# Fitting a nanobody to a CheW-like domain, side chain by side chain

A protein surface that mixes greasy side chains, charges and exposed backbone poses an awkward chemical problem. Covering nonpolar atoms is usually favorable, but every polar group that loses its water needs a new partner. The site here, on a CheW-like domain-containing protein from Verrucomicrobiota, was such a mixture, built mostly from strands with a little helix and loop.

Target sequence: MKHRQFITFFIGDDLFGVDILLVREINRNFEVTPVDRAPSFVHGLLNLRGQIVTVINLALRLGLESKSPSSKTCSIIFKTNKDLSALQIEDFSQETSPDLVGLLVDKVGDVLIFDEEDIDHMPILSERIGSKFVNGVIKLNDRLLVTLNVSALFEFN

Starting nanobody (VHH): QVQLVESGGGLVQAGDSLTLSCAASGRTSIILTMGWFRQHPGKEREFVASIDRGLGNTYYADSVKGRFTISRDDVKNMVYLQMNSLKPEDTAVYYCAADEDLGDNKEPEDYDYWGQGTQVTVSS

Computed backbone of the complex, before any changes:
Amino acid sequence: MKHRQFITFFIGDDLFGVDILLVREINRNFEVTPVDRAPSFVHGLLNLRGQIVTVINLALRLGLESKSPSSKTCSIIFKTNKDLSALQIEDFSQETSPDLVGLLVDKVGDVLIFDEEDIDHMPILSERIGSKFVNGVIKLNDRLLVTLNVSALFEFN
Amino acid sequence: QVQLVESGGGLVQAGDSLTLSCAASGRTSIILTMGWFRQHPGKEREFVASIDRGLGNTYYADSVKGRFTISRDDVKNMVYLQMNSLKPEDTAVYYCAADEDLGDNKEPEDYDYWGQGTQVTVSS
């Protein structure tokens, strides 16, 4: 177990990722029900085969520019905390949410594989993104991959 | 573009074991689910097994559960099907398939990429 796999995705030119073990599926259907009195970054409720998923706009959650949806726009749907505990994976302590939740992103990128030692868990971050949303940073040849704290993204109200 | 090439098929006796391999090439970093299907003569393709990327879930058809094991090596871009306790009923063309999504993908329509197939024949 020395390798970590991250599914990556974009907001504009910025590259983000999460451990692929946290991901339940990728949903490309954008029909949502609006949520009254929700924060502006809440995109809406997605009906996923009879299950309700709260989807947030990642760009808005991070305080970044939100672009109009395109054919590449999709939602990253996460496993629940119950789903994750059922996997019984040793040394895996990351959490998501007790509820089904998702992140609306501009497009999905490649899955990238790294050693644990490649992850800088205490990066010097720019003013653009709050440190509470960041688990770490990985240096790539041409850019940085910012790994996200999924549970923090869904802590609101 | 992703290409899939199966290997390891052949003629074996009932009770024998056989390992199928599938090599993925091209832009393999977009593949999240890989699976195996099989097609008996004159029948539609049927689901055998699938595996999510990483340490994710595995899924098996009831007819092979306990006898077959799917595994993958994401560094080598390989997926394997270990077939134990083979029966004449396991005789089929076995296809490797790949999909850009995660999940319990048991239908052929769920998979974007397919190999050409490898014949497995189990004699009694």
């Amino acid at each position: 177990m020395k390798h970590r796999q991250f599914i990556t995705f974009f907001i504009g030119d910025d590259l983000f990722g999460v451990d692929i073990l946290l991901v339940r599926e990728i949903n490309r259907n954008f029909e949502v029900t609006p949520v009254d009195r929700a924060p502006s970054f809440v995109h809406g409720l997605l009906n996923l085969r009879g299950q309700i998923v709260t989807v947030i706009n990642l760009a808005l959650r991070l305080g970044l520019e939100s672009k109009s949806p395109s054919s590449k726009t999709c939602s990253i749907i996460f496993k629940t905390n119950k789903d994750l505990s059922a996997l019984q994976i040793e040394d895996f302590s990351q959490e998501t949410s007790p509820d089904l939740v998702g992140l609306l992103v501009d497009k999905v990128g490649d899955v990238l594989i790294f050693d644990e030692e490649d992850i800088d868990h205490m990066p010097i971050l720019s003013e653009r993104i709050g440190s509470k949303f960041v688990n770490g940073v990985i240096k790539l040849n041409d850019r940085l991959l910012v790994t996200l704290n999924v549970s923090a993204l869904f802590e609101f109200n | 573009q992703v290409q899939l090439v199966e290997s390891g098929g052949g003629l074996v006796q009932a009770g024998d074991s056989l390992t199928l391999s599938c090599a993925a090439s091209g832009r393999t970093s977009i593949i999240l689910t890989m699976g195996w299907f099989r097609q008996h003569p004159g029948k539609e393709r049927e689901f055998v097994a699938s595996i999510d990327r990483g340490l994710g879930n595995t899924y098996y058809a009831d007819s092979v559960k306990g006898r077959f094991t799917i595994s993958r090596d994401d560094v080598k871009n390989m997926v394997y099907l270990q077939m134990n306790s083979l029966k004449p009923e396991d005789t089929a063309v076995y296809y490797c398939a790949a999909d850009e999504d995660l999940g319990d993908n048991k239908e052929p329509e769920d998979y974007d990429y397919w190999g050409q197939g490898t014949q497995v024949t189990v004699s009694s």

All structures and binding outcomes described here were computational estimates, and none was measured. Residues are numbered sequentially along each chain, without an antibody numbering scheme.

In the starting model, the binder's CDR1 placed Arg27 in a salt bridge with target Asp110, while Ser29 hydrogen-bonded to that aspartate and paired backbones with target Val111. In CDR2, Arg53 met target Gln5, Ile20 and Val111, and Leu55 rested against target Leu21. Framework Asp74 also reached target Gln5. From CDR3, Asp101 paired with target Arg28, and Leu102 touched target Val23. Each variant was made from the current lead, initially this design, and compared with it.

## L102F

The L102F variant scored below the current lead and was dropped. In CDR3, Leu102 had packed against target Val23, and phenylalanine kept that contact while also reaching target Ile20. Elsewhere, binder Val75 picked up target His3. These added contacts did not explain the decline, although a rigid, flat ring may have fitted less comfortably than a branched aliphatic chain.

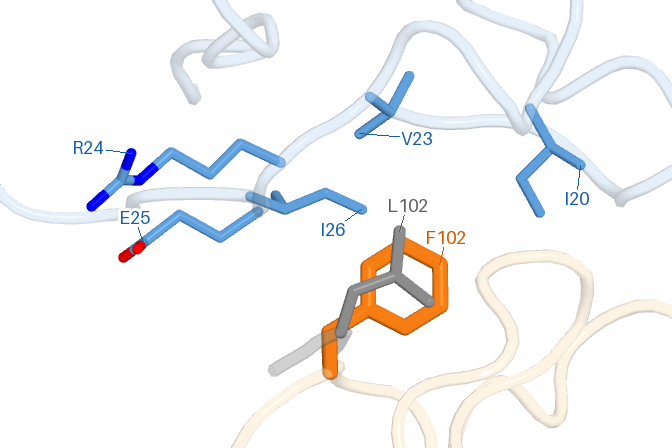
L102F is shown with the old side chain in gray, the new one in orange, and target Ile20 and Val23 through Ile26 in blue. Throughout, dashed lines are the polar contacts of just the one model drawn; a bond that most other predictions lack is treated as absent in the text.

## D101S/G103L

With D101S/G103L, the modelled interaction became far weaker. Binder Asp101 had formed a salt bridge with target Arg28, whereas Gly103 had no consistent partner. The variant could not be placed reliably on the target, so its contacts were unknown. Losing the charge pair could have mattered, as could restricting CDR3 by replacing a flexible glycine.

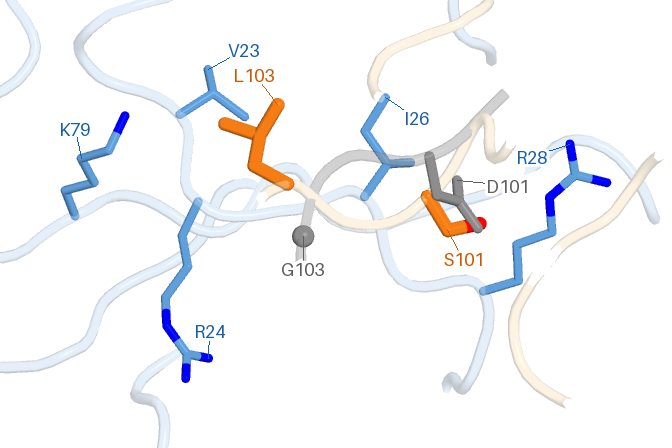
D101S/G103L is shown with target Val23, Arg24, Ile26, Arg28 and Lys79.

## R27E/L55Y

Combining R27E and L55Y gave a variant that scored below the current lead. No dependable binding geometry emerged. Glutamate at binder position 27 would have faced target Asp110 with a like charge, plausibly turning a salt bridge into repulsion. Tyrosine also added bulk where binder Leu55 had met target Leu21, so neither mutation could be blamed alone.

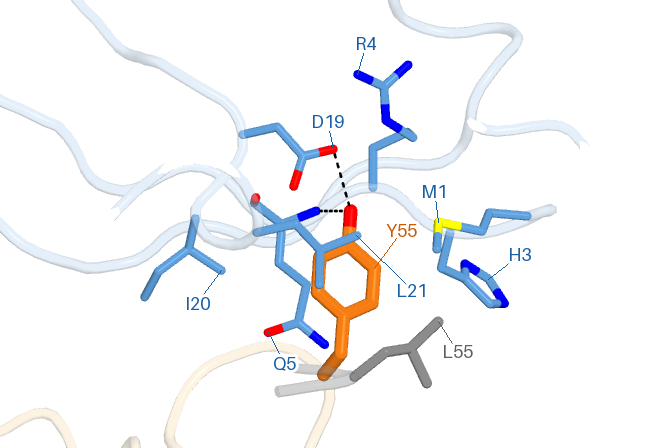
L55Y is shown among target residues including His3, Gln5, Asp19, Ile20 and Leu21.

## D101L

D101L scored about level with the current lead and was not kept. The binder gave up its salt bridge to target Arg28, and the leucine instead lay against target Ile26, Asn27 and Arg28. Binder Leu102 gained a backbone hydrogen bond with target Ile26, while binder Leu32 and Leu55 reached target Val111 and Leu87, respectively. Framework Asp74, however, lost both its hydrogen bond and its packing with target Gln5. The gains and losses apparently balanced.

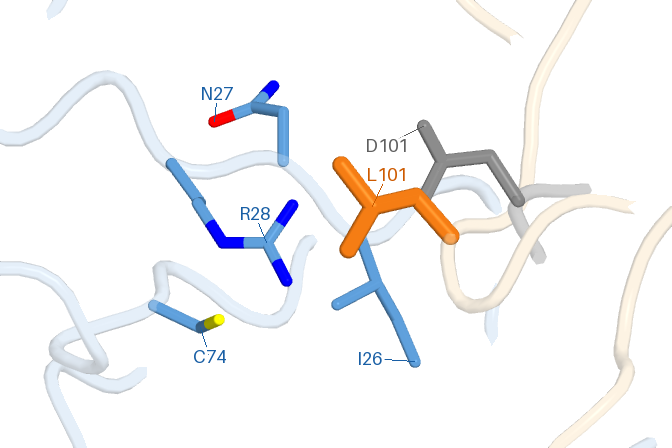
D101L is shown beside target Ile26, Asn27, Arg28 and Cys74.

## L32A/G103L

The L32A/G103L variant fell far below the current lead. In CDR1, Leu32 had only grazed target Ile7, Ile20, Ile26 and Val111, and CDR3 Gly103 had made no lasting contact, yet the variant had no trustworthy placement. Alanine may have left a gap over that hydrophobic patch. Alternatively, G103L may have disturbed the loop, since both variants carrying it fared badly.

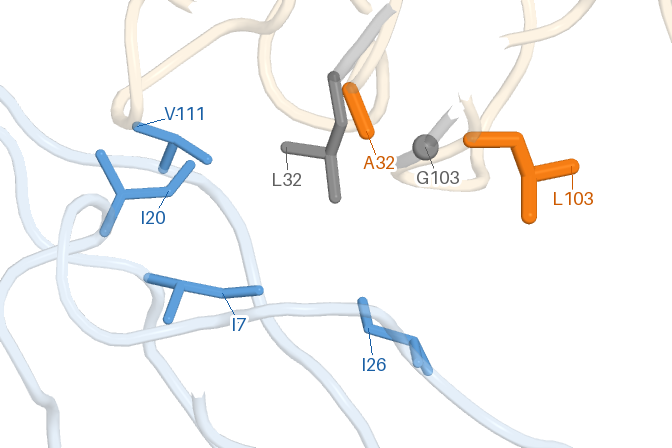
L32A/G103L is laid onto the earlier design's pose, with target Ile7, Ile20, Ile26 and Val111.

## R53G

R53G alone made the modelled interaction much weaker. This CDR2 arginine had hydrogen-bonded to target Gln5 and packed against target Ile20 and Val111. Arginine suits such mixed surroundings because its polar tip sits on a long hydrocarbon stem. Glycine offered neither feature and may also have loosened the loop, which would explain why the prediction no longer settled on a clear arrangement.

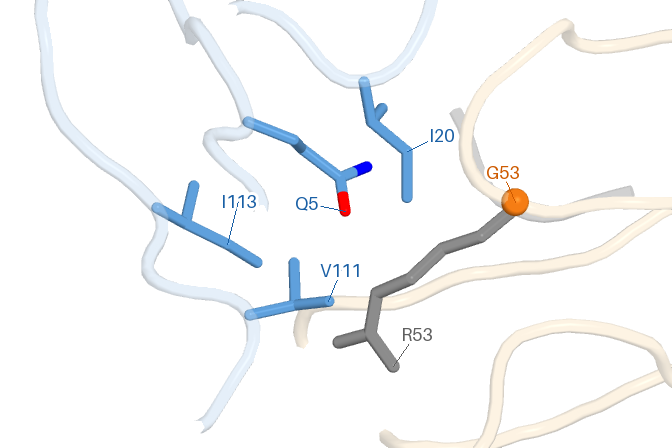
R53G is superimposed on the earlier design's pose near target Gln5, Ile20, Val111 and Ile113.

## L102K

L102K scored far below the current lead. The binder's leucine had sat against target Val23, and with lysine there the complex could not be modelled with confidence. A likely reason was the cost of pulling a charged amine out of water and onto a nonpolar spot.

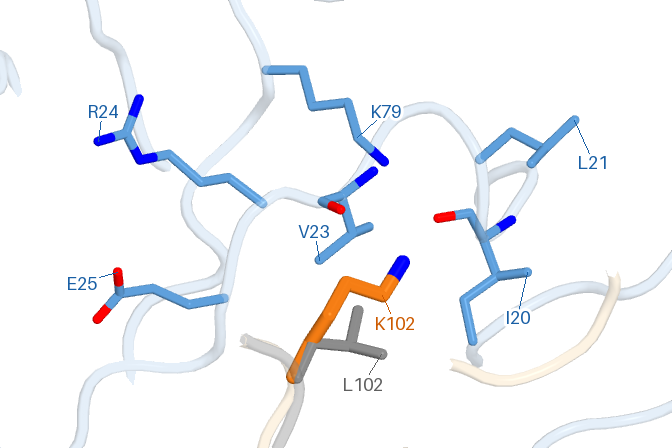
L102K is overlaid on the earlier design's pose, with target residues including Ile20, Val23, Arg24 and Lys79.

## L55D/D110E

With L55D/D110E, the modelled interaction grew stronger, and this variant became the current lead. Binder position 55 exchanged its packing against target Leu21 for a salt bridge with target Lys79. The binder's own residue 110, in CDR3 and distinct from target Asp110, had no persistent target contact as either aspartate or glutamate. The new charge pair was therefore the more obvious explanation, but neither mutation was tested alone, and an indirect effect of D110E remained possible.

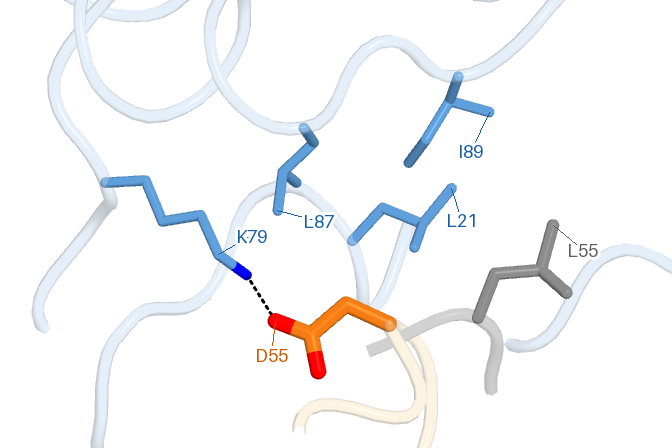
L55D is shown with target Leu21, Lys79, Leu87 and Ile89.

## D101L on the L55D/D110E background

Made in this new background, D101L scored above the current lead and was carried forward with L55D/D110E. Leucine again replaced the salt bridge to target Arg28 with packing along target Ile26, Asn27 and Arg28. Neighboring binder Leu102 gained both packing and a backbone hydrogen bond with target Ile26, while framework Asp74 lost its hydrogen bond to target Gln5.

The leucine seemed to seat CDR3 more closely against the target strand. Similar contacts had brought no net benefit in the starting design, so they did not fully explain the difference. The predicted value of this mutation depended on the rest of the binder.

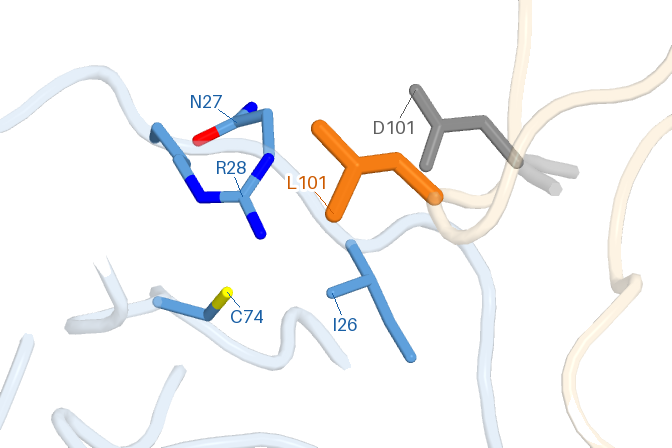
D101L is shown next to target Ile26, Asn27, Arg28 and Cys74.

## S29I

S29I weakened the modelled interaction sharply. In CDR1, Ser29 had nestled against target Asp110, hydrogen-bonding to it and pairing backbones with target Val111. No reliable complex was predicted with isoleucine. It lacked the hydroxyl, and its branching close to the main chain may have obstructed the backbone pairing.

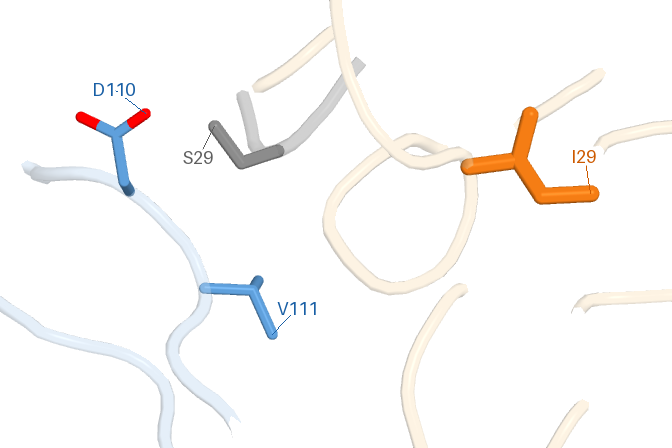
S29I is placed on the earlier design's pose beside target Asp110 and Val111.

## G54D/G103S

The G54D/G103S pair scored far below the current lead. Binder Gly54 had only brushed target Ile20 and Leu21, and Gly103 by now lightly touched target Glu25. The variant's position on the target was uncertain. Aspartate may have put a charge too near hydrophobic residues, or either loop may have needed the tight turns that glycine allows.

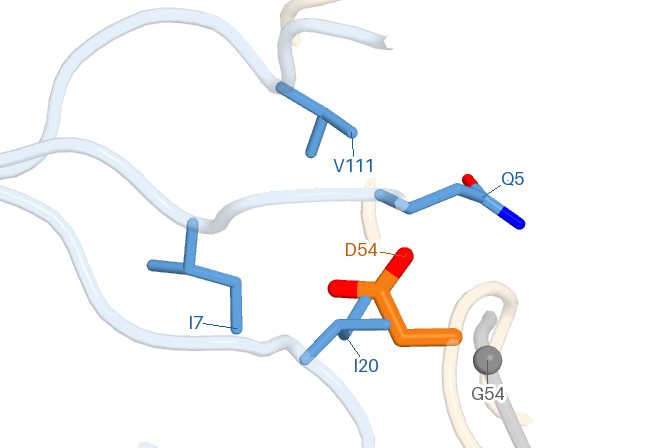
G54D is laid onto the earlier design's pose, with target Gln5, Ile7, Ile20 and Val111.

## D52K/L102V

For D52K/L102V, the modelled interaction was much weaker. Binder Asp52 had lacked a regular target partner, whereas lysine hydrogen-bonded to the backbone of target Arg24. Binder Val102 retained the backbone bond with target Ile26, but packed against target Glu25 in place of Val23 and Ile26. Losing that hydrophobic fit may have outweighed the new bond, though the charge reversal in CDR2 could have carried its own cost.

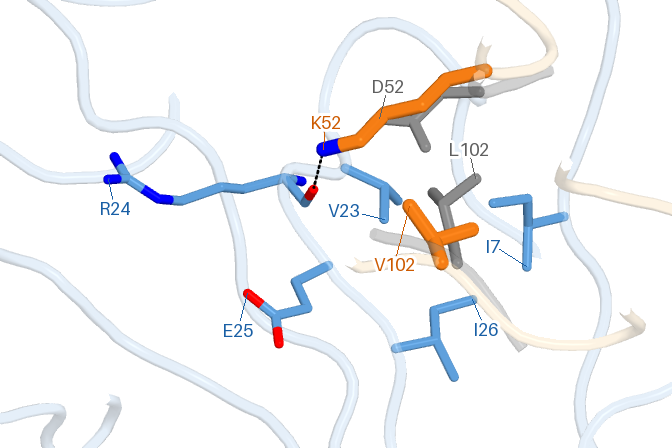
D52K/L102V is shown with target Ile7 and Val23 through Ile26.

## D104Q

D104Q left the modelled interaction essentially unchanged, and the current lead stayed. In CDR3, Asp104 had made no sustained contact, and glutamine merely skimmed target Arg49. That was consistent with a peripheral position whose charge mattered little.

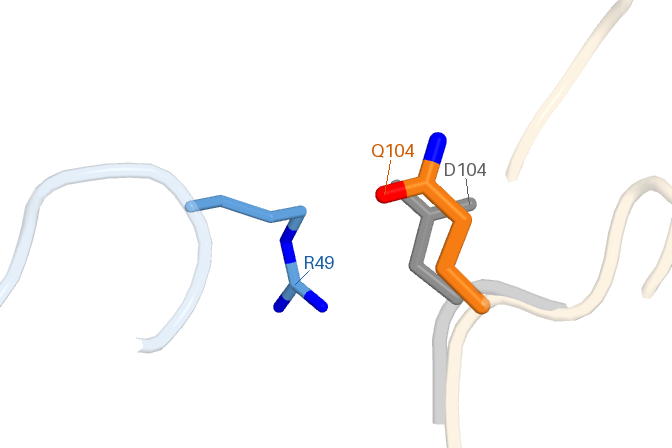
D104Q is shown near target Arg49.

## L101F/L102Y

L101F/L102Y landed far below the current lead. Binder Phe101 still touched target Ile26 and Arg28 but lost Asn27. Binder Tyr102 spread over target Ile20, Val23, Arg24 and Glu25, giving up both packing and the backbone hydrogen bond with target Ile26. The rings may have levered CDR3 away from the strand. This agreed with the L102F result, although the share due to L101F was unknown.

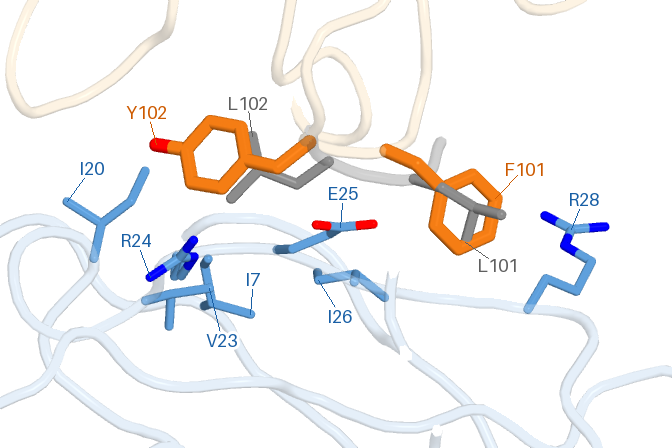
L101F/L102Y is shown with target Ile7, Ile20, Val23 through Ile26, and Arg28.

## R27F

After R27F, the modelled interaction was far weaker. The CDR1 salt bridge to target Asp110 disappeared, and phenylalanine found no stable contact of its own. Binder Leu32 gained packing against target Val111, evidently without compensating. This single mutation suggested that the charge pair was important, in line with the decline seen for R27E/L55Y.

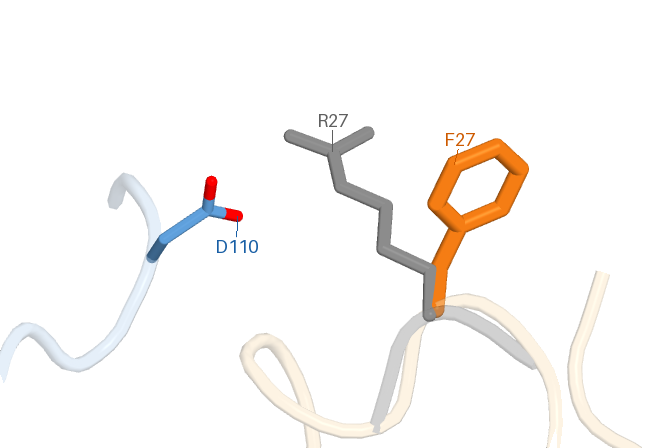
R27F is shown beside target Asp110.

## S29R

S29R scored below the current lead and was set aside. Arginine preserved the binder's packing against target Asp110 and its backbone bond with target Val111, but lost serine's hydrogen bond to the aspartate. Despite the opposite charges, no salt bridge replaced it. The penalty was smaller than for S29I, perhaps because arginine is unbranched near the backbone and still let the main chains meet.

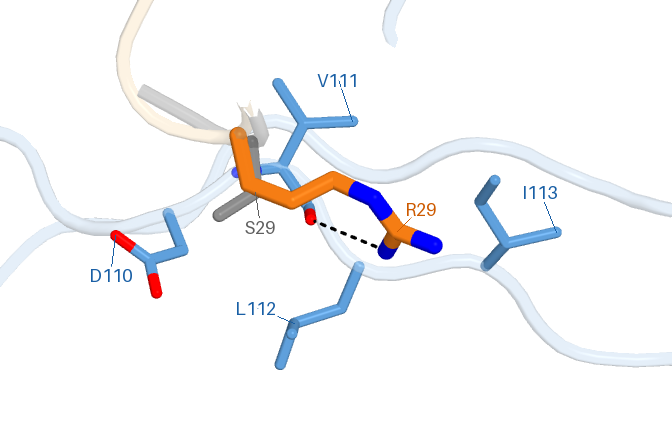
S29R is shown with target Asp110, Val111, Leu112 and Ile113.

## The resulting design

The best design overall was L55D/D101L/D110E. It scored far above the starting nanobody, and its interface was predicted with confidence.

Final sequence: QVQLVESGGGLVQAGDSLTLSCAASGRTSIILTMGWFRQHPGKEREFVASIDRGDGNTYYADSVKGRFTISRDDVKNMVYLQMNSLKPEDTAVYYCAADELLGDNKEPEEYDYWGQGTQVTVSS

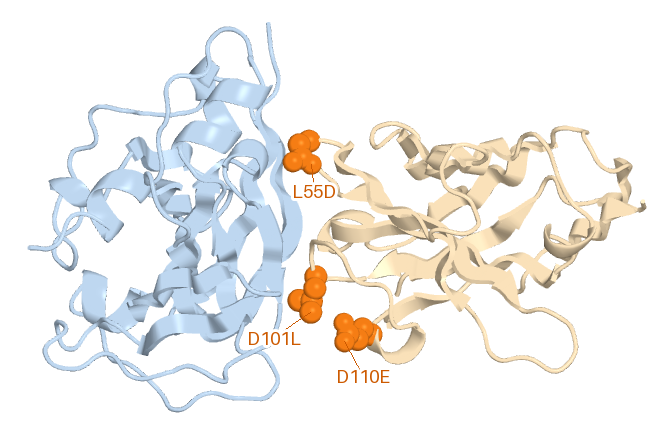
The whole final complex is shown with the target in pale blue, the binder in pale orange, and the side chains changed by L55D/D101L/D110E as orange spheres.

## What this target wanted from a binder

In CDR1, the predictions favored a positive charge at position 27 and a small hydrogen-bonding residue at 29. Arginine and serine together engaged target Asp110, with the serine's backbone paired to target Val111. In CDR2, they favored Arg53 spanning target Gln5, Ile20 and Val111, and an aspartate at 55 facing target Lys79, although that mutation was only assessed alongside binder D110E.

In CDR3, the models preferred leucines at 101 and 102, covering target Val23 and Ile26 through Arg28 while allowing a backbone hydrogen bond to Ile26. The advantage of Leu101 appeared only once L55D/D110E was present.

The predictions argued against removing binder Arg27 or Arg53, putting bulky residues at 29, or placing an aromatic ring or lysine at 102. Variants that replaced binder Leu32, Asp52, Gly54 or Gly103 also fared poorly, but always carried another mutation, so those warnings were less certain. Across the site, matching shape and charge while preserving backbone pairing appeared to count for more than simply touching more of the target.